User: The target is a bacterial RelE/ParE family toxin from a type II toxin-antitoxin system.

Target sequence: MERLPKVVHNRISNRILSLENNPRPKGAKKLSARDEYRLRVGNYRILYTVSDSESAVTIIAVGHRREVYR

Starting nanobody, numbered sequentially along the chain: QVQLVESGGGLVQAGGSLRLSCAASGRTSSLLAVGWFRQAQGKEREFVATIVFIIDKTYYTNSVKGRFTISRDDATNTVYLQMNSLKPEDTAIYYCAAAKRFTPRLYSEVSKYDYWGQGTQVTVSS

The predicted pose of the binder on its target:
Amino acid sequence: MERLPKVVHNRISNRILSLENNPRPKGAKKLSARDEYRLRVGNYRILYTVSDSESAVTIIAVGHRREVYR
Amino acid sequence: QVQLVESGGGLVQAGGSLRLSCAASGRTSSLLAVGWFRQAQGKEREFVATIVFIIDKTYYTNSVKGRFTISRDDATNTVYLQMNSLKPEDTAIYYCAAAKRFTPRLYSEVSKYDYWGQGTQVTVSS
């Protein structure tokens, strides 16, 4: 797994951890009817899904906007 | 398309130390987390520790906190489990596991890990 630049990494980490308590924050873009979402952090994207039945979010991918297609 | 190979197991006296290695090969850039599970004879596979690359965070089961440390070497695609102050209760087959997706709330669930190694035996004698 490649490491993100450190300063961006901290911002992304904080956003990912906050999703546990607020899975559909303002700024999250719903990508499909299956509760798939995209959240922007600067030039980076966090792709994730929400499972209300598990009360959990699942991170699918994190990467620069040129490398993340959704 | 990820292969995981554990090594470093063996027989050690109580109070001793071992370092387990998990070498990953194949499409390792897709992995978000790598962790360790263990299975004692007659028991279910249980969570030990995981390192989550995307948030640079480590998680441990309570019984190993302060004694075990998980770490990684990105240059060699290897994750380590340093096991100190070993107890007979730590005797088990230790499995490396890797996840393509990561669910923070469920970091300890076996079903959330996609790839598994064949295991390495750790035996701690009294």

Where is the site?

Expert: It spans the target's N-terminus, a helical face from His9 to Glu20, and a strand from Ala56 to Val62. The nanobody's CDR2 lies against the helix, while CDR3 pairs with the strand. All structures and binding effects here are computed and may be mistaken.

User: Taking the starting design as the reference, what do R101T and P104L do?

Expert: Predicted affinity increases, and both mutations carry forward. In CDR3, Pro104 touches target Glu20 and Val57; Leu104 also reaches Ile16, Leu19 and Ile59. Unlike proline, it has a backbone NH, and it hydrogen-bonds to the backbone of target Val57. Thr101 keeps the arginine's contact with target Ile60 but loses Thr58, and binder Arg105 gains a salt bridge to target Glu20. Leucine's hydrophobic fit plausibly helps, though neither mutation is tested alone.

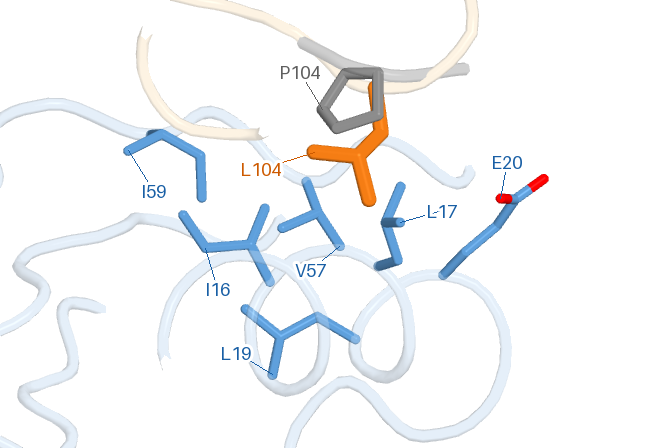
P104L, with the old side chain gray, the new one orange, and target residues including Ile16, Leu19, Val57 and Ile59 blue. Only one of the repeated predictions is pictured each time, with dashes for its possible hydrogen bonds; the text counts only contacts that most of the models share.

User: What about S30R with I54V?

Expert: The pair is expected to enhance affinity and joins the reference. Where CDR1's Ser30 has no lasting contact, arginine hydrogen-bonds to the backbone of target Arg70. In CDR2, the smaller Val54 keeps target Ile16, gives up His9 and Ile59, and meets Met1 and Val62. Binder Ser29 also gains a backbone bond to target Met1, so a better-held N-terminus may contribute.

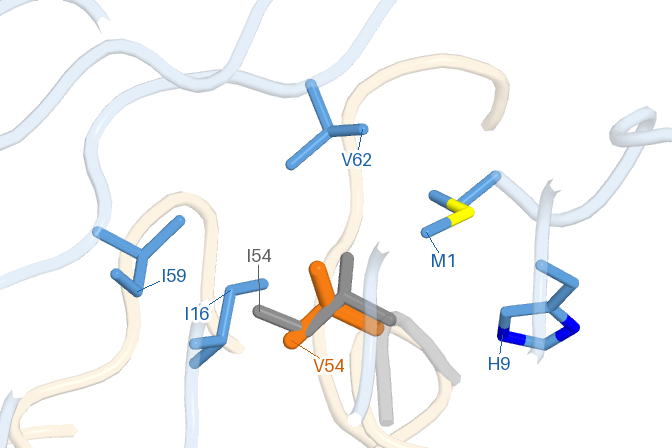
I54V with target Met1, His9, Ile16, Ile59 and Val62.

User: And I55F with R105A?

Expert: Predicted binding is reduced, so the reference stays. Phe55 touches target Ser13, Ile16 and Leu17 as isoleucine does, but loses the backbone hydrogen bond to Ser13. Ala105, short and uncharged, cannot keep the salt bridge to target Glu20. Either loss could matter.

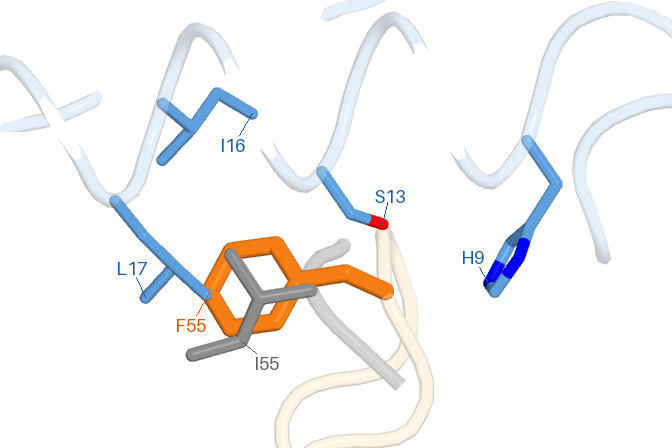
I55F with target Ser13, Ile16 and Leu17.

User: How do F102M and L104Y fare?

Expert: Predicted affinity decreases sharply, and both are dropped. Met102 preserves phenylalanine's contacts with target Ile59. Tyr104 hydrogen-bonds to target Glu20 but loses leucine's side-chain contacts with Ile16, Leu19, Val57 and Ile59, suggesting that its polar-tipped ring suits this hydrophobic patch poorly.

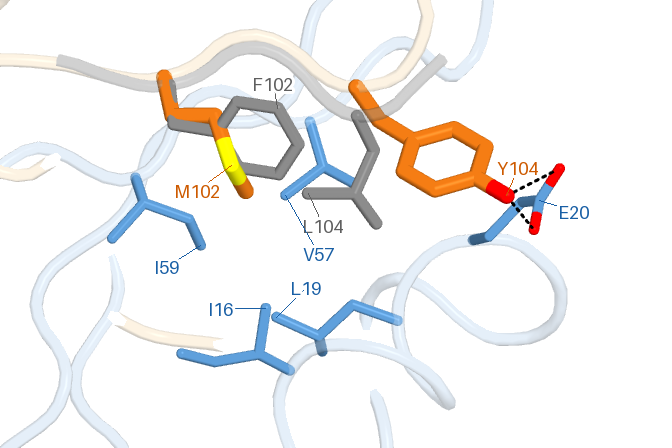
L104Y and F102M with target Ile16, Leu19, Glu20, Val57 and Ile59.

User: What happens with V54T and T101N?

Expert: This variant is inferior by the score and is set aside. Threonine resembles valine in shape but is more polar; it gains a backbone bond to target His9 while losing the hydrophobic Met1 and Ile16. Asn101 adds target Thr58 to its Ile60 contact. The lost hydrophobic contacts are a plausible cause.

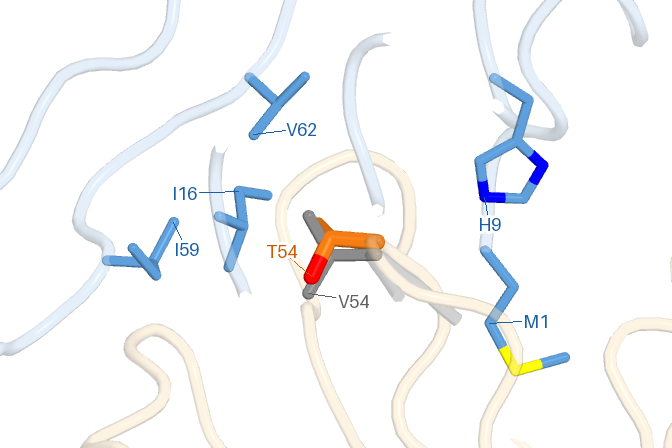
V54T with target Met1, His9, Ile16 and Val62.

User: What of D56P and K100E?

Expert: The nanobody is less likely to bind, by the model, so neither stays. Binder Asp56 rests against target His9, whereas proline only grazes Ser13, and neighboring Ile55 loses its bond to that serine. Proline may distort CDR2. Binder position 100 hardly reaches target Ile60 with either charge.

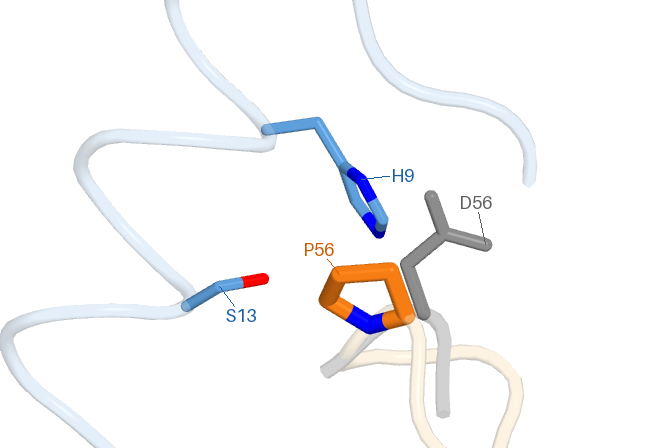
D56P with target His9 and Ser13.

User: And T101M with T103I?

Expert: These are expected to reduce affinity greatly and are discarded. Binder position 101 moves from target Ile60 to Thr58. Ile103 also touches target Thr58, but lacks the hydroxyl with which Thr103 hydrogen-bonds to it. That polar pairing may matter, although the methionine could share the cost.

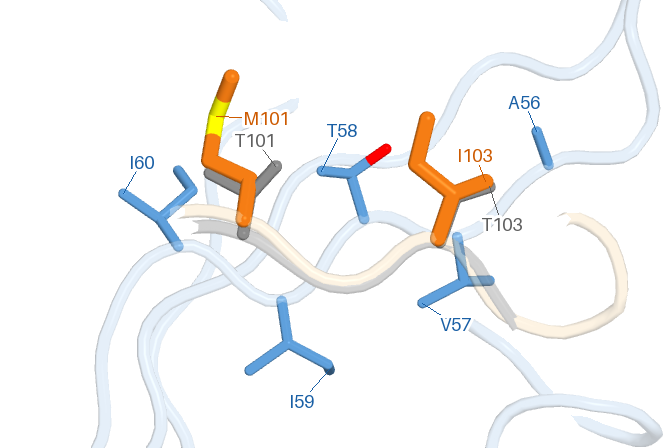
T101M and T103I with the target strand from Ala56 to Ile60.

User: What do S29P and F102Y do?

Expert: Predicted binding is essentially unchanged, leaving the reference in place. Pro29 loses serine's backbone bond to target Met1, and binder Arg30 lets go of target Arg70. Tyr102 keeps the backbone pairing with target Ile59 but not the side-chain contact.

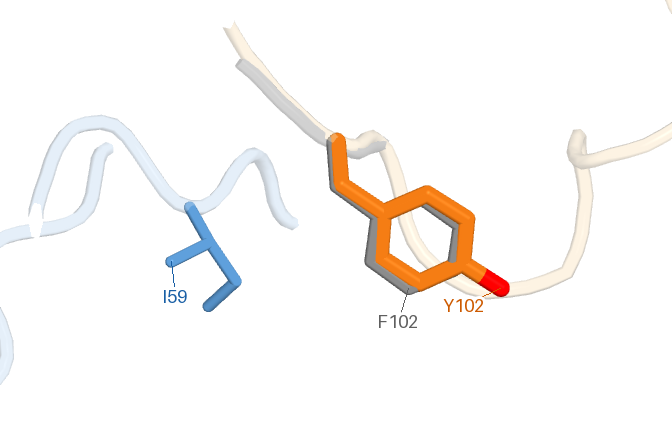
F102Y with target Ile59.

User: How about L32G and I55W?

Expert: Predicted binding is greatly reduced, and neither is kept. Glycine removes the CDR1 side chain that touches target Met1 and Ile59. Bulky Trp55 gains target His9 but loses Leu17 and the hydrogen bond to Ser13. The whole nanobody shifts, perhaps because one mutation leaves a gap while the other crowds the helix.

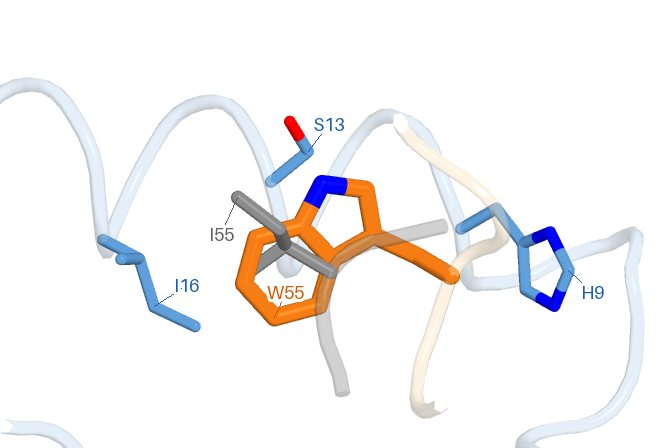
I55W with target His9, Ser13 and Ile16, the old binder laid onto the new pose.

User: What does E109G do?

Expert: Predicted affinity holds about level, so the reference stands. Neither glutamate nor glycine at this CDR3 position makes a lasting target contact, which fits the result, although binder Leu104 loses touch with target Ile59.

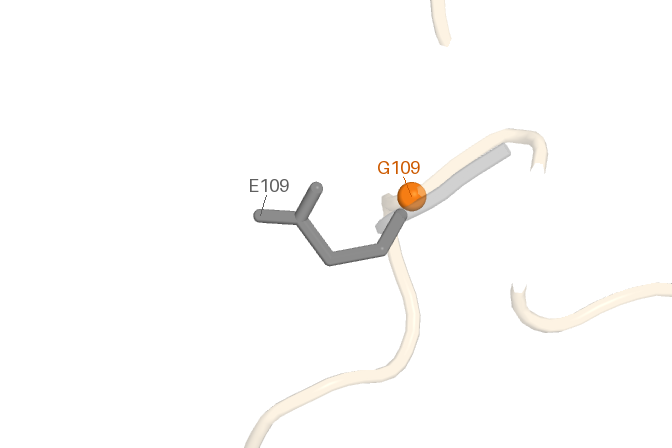
E109G, with no target residue close enough to draw.

User: And T28I with L104F?

Expert: The variant is comparable by the score and is not adopted. Binder position 28 bonds to target Met1 through its backbone with either side chain. Phe104 keeps most of leucine's contacts, exchanging target Leu19 for Leu17. The patch apparently accepts a nonpolar ring.

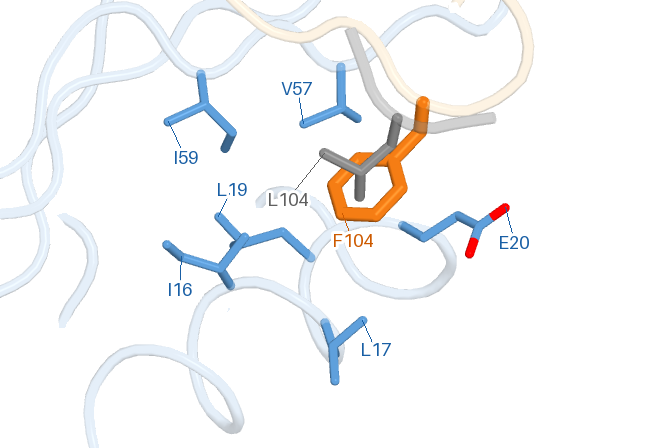
L104F with target Ile16, Leu17, Leu19, Val57 and Ile59.

User: What about F53E and D56T?

Expert: The nanobody is about as likely to bind, by the model, and the reference remains. Glu53 loses phenylalanine's contact with target Met1 but keeps the backbone bond to His9. Thr56 only brushes target His9 and Ser13. Binder Leu104 also loses target Ile16 and Ile59, so the contacts do not readily explain the tie.

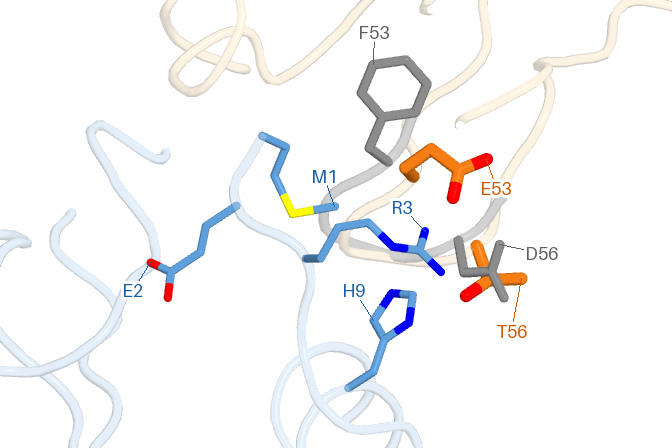
F53E and D56T with target Met1, Arg3 and His9.

User: What does F102Y do alone?

Expert: Predicted binding is improved, and Tyr102 enters the reference. The backbone bond to target Ile59 persists while the side-chain contact disappears, so the contacts do not account for the gain. In the earlier paired step, S29P probably offset this benefit.

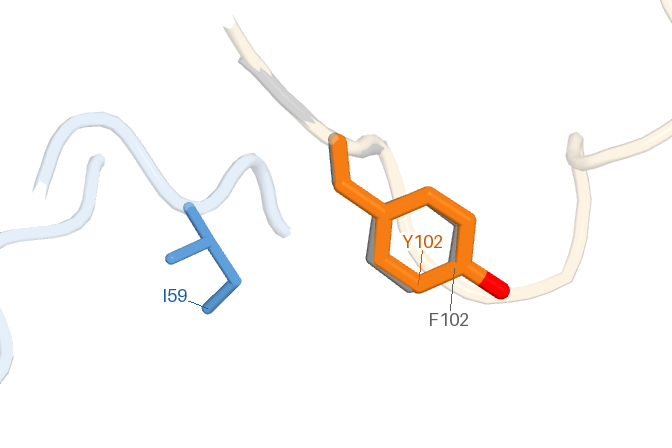
F102Y beside target Ile59.

User: How do F53L and I55Y fare?

Expert: They are expected to reduce affinity and are left out. Leu53 still touches target Met1 but loses the backbone bond to His9. Tyr55 keeps isoleucine's helix contacts but loses the bond to target Ser13, as phenylalanine and tryptophan do. Rings here may displace the CDR2 backbone.

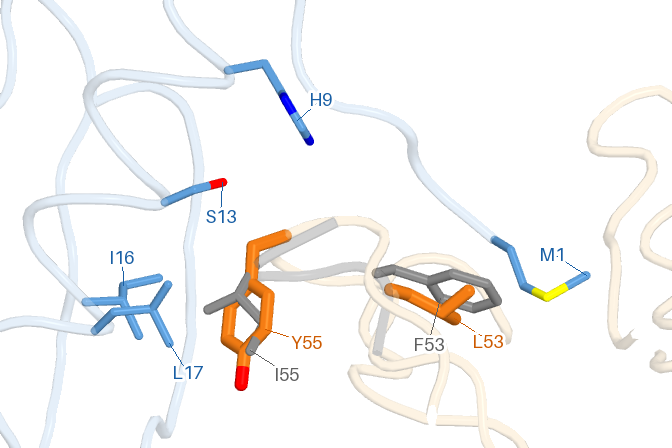
I55Y and F53L with target Met1, His9, Ser13, Ile16 and Leu17.

User: And Y102L with L104N?

Expert: Predicted affinity decreases, so the reference holds. Both positions keep their backbone pairing with the target strand. Polar Asn104 adds a hydrogen bond to the backbone of target Val57 but abandons leucine's hydrophobic contacts. That trade probably hurts, as may removing the favored tyrosine.

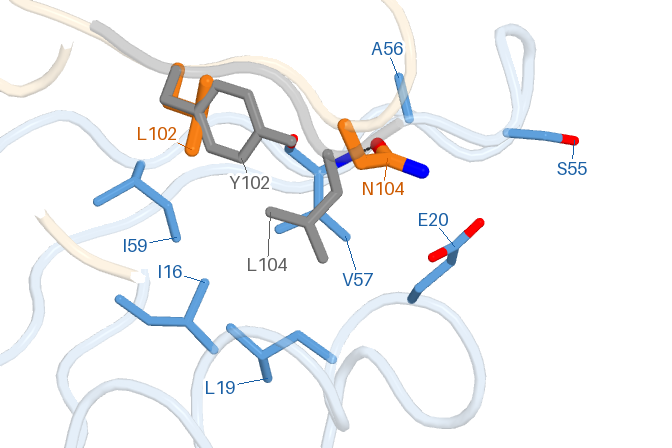
L104N and Y102L with target Ile16, Leu19, Val57 and Ile59.

User: What happens with T101I and R105I?

Expert: This design is inferior by the score and is not retained. Ile101 touches target Thr58 as well as Ile60. Ile105 still lies against target Glu20 but cannot form arginine's salt bridge, a likely source of the decline.

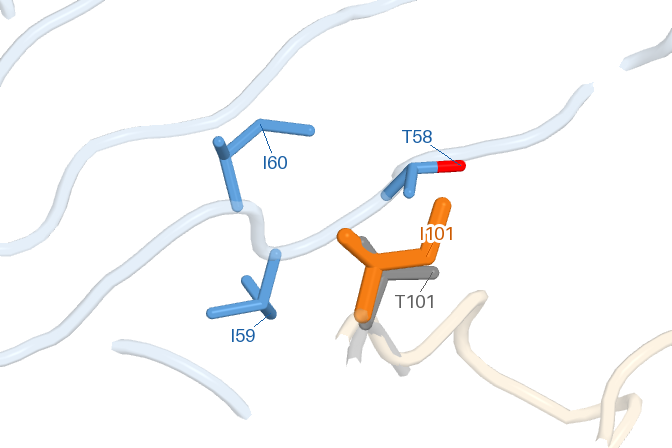
T101I with target Thr58, Ile59 and Ile60.

User: And R105K?

Expert: Predicted binding is about unchanged, and arginine stays. Lysine preserves both the contact and the salt bridge with target Glu20, suggesting that either long, positive side chain serves.

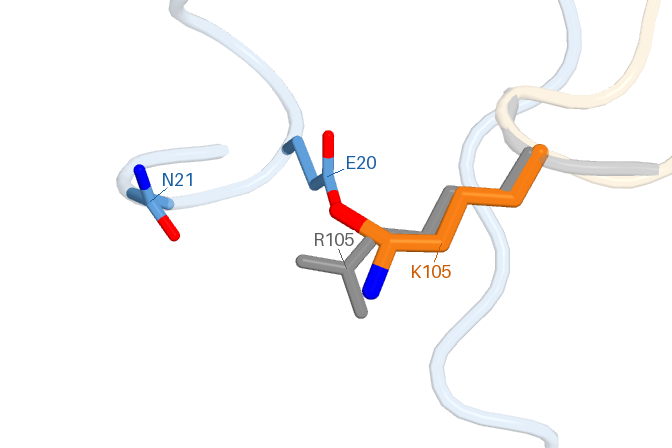
R105K with target Glu20 and Asn21.

User: Which design is best overall, and what does this target want?

Expert: The best carries S30R, I54V, R101T, F102Y and P104L. It is far superior to the start by the score, and its interface is predicted with confidence.

Final sequence: QVQLVESGGGLVQAGGSLRLSCAASGRTSRLLAVGWFRQAQGKEREFVATIVFVIDKTYYTNSVKGRFTISRDDATNTVYLQMNSLKPEDTAIYYCAAAKTYTLRLYSEVSKYDYWGQGTQVTVSS

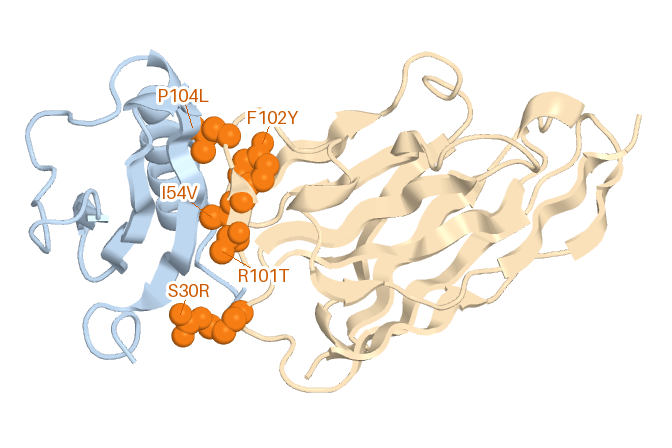
The final complex, with the target pale blue, the binder pale orange, and side chains that differ from the start as orange spheres.

The predictions favor a CDR3 that pairs with the target strand through the backbones of binder positions 102 and 104. They favor tyrosine at 102 and a nonpolar side chain, leucine or phenylalanine, at 104 for the patch around target Ile16, Val57 and Ile59. Alongside, binder Thr103 hydrogen-bonds to target Thr58, and arginine or lysine at 105 pairs with target Glu20.

Elsewhere on the binder, they favor compact side chains: Val54 and Ile55 against the helix, and Thr101 beside target Ile60. Binder Leu32 and the CDR1 backbone hold target Met1.

They argue against tyrosine or asparagine at binder 104, rings at 55, proline at 29 or 56, glycine at 32, and removing the hydroxyl at 103 or the charge at 105. These warnings come from paired mutations, so each remains an inference.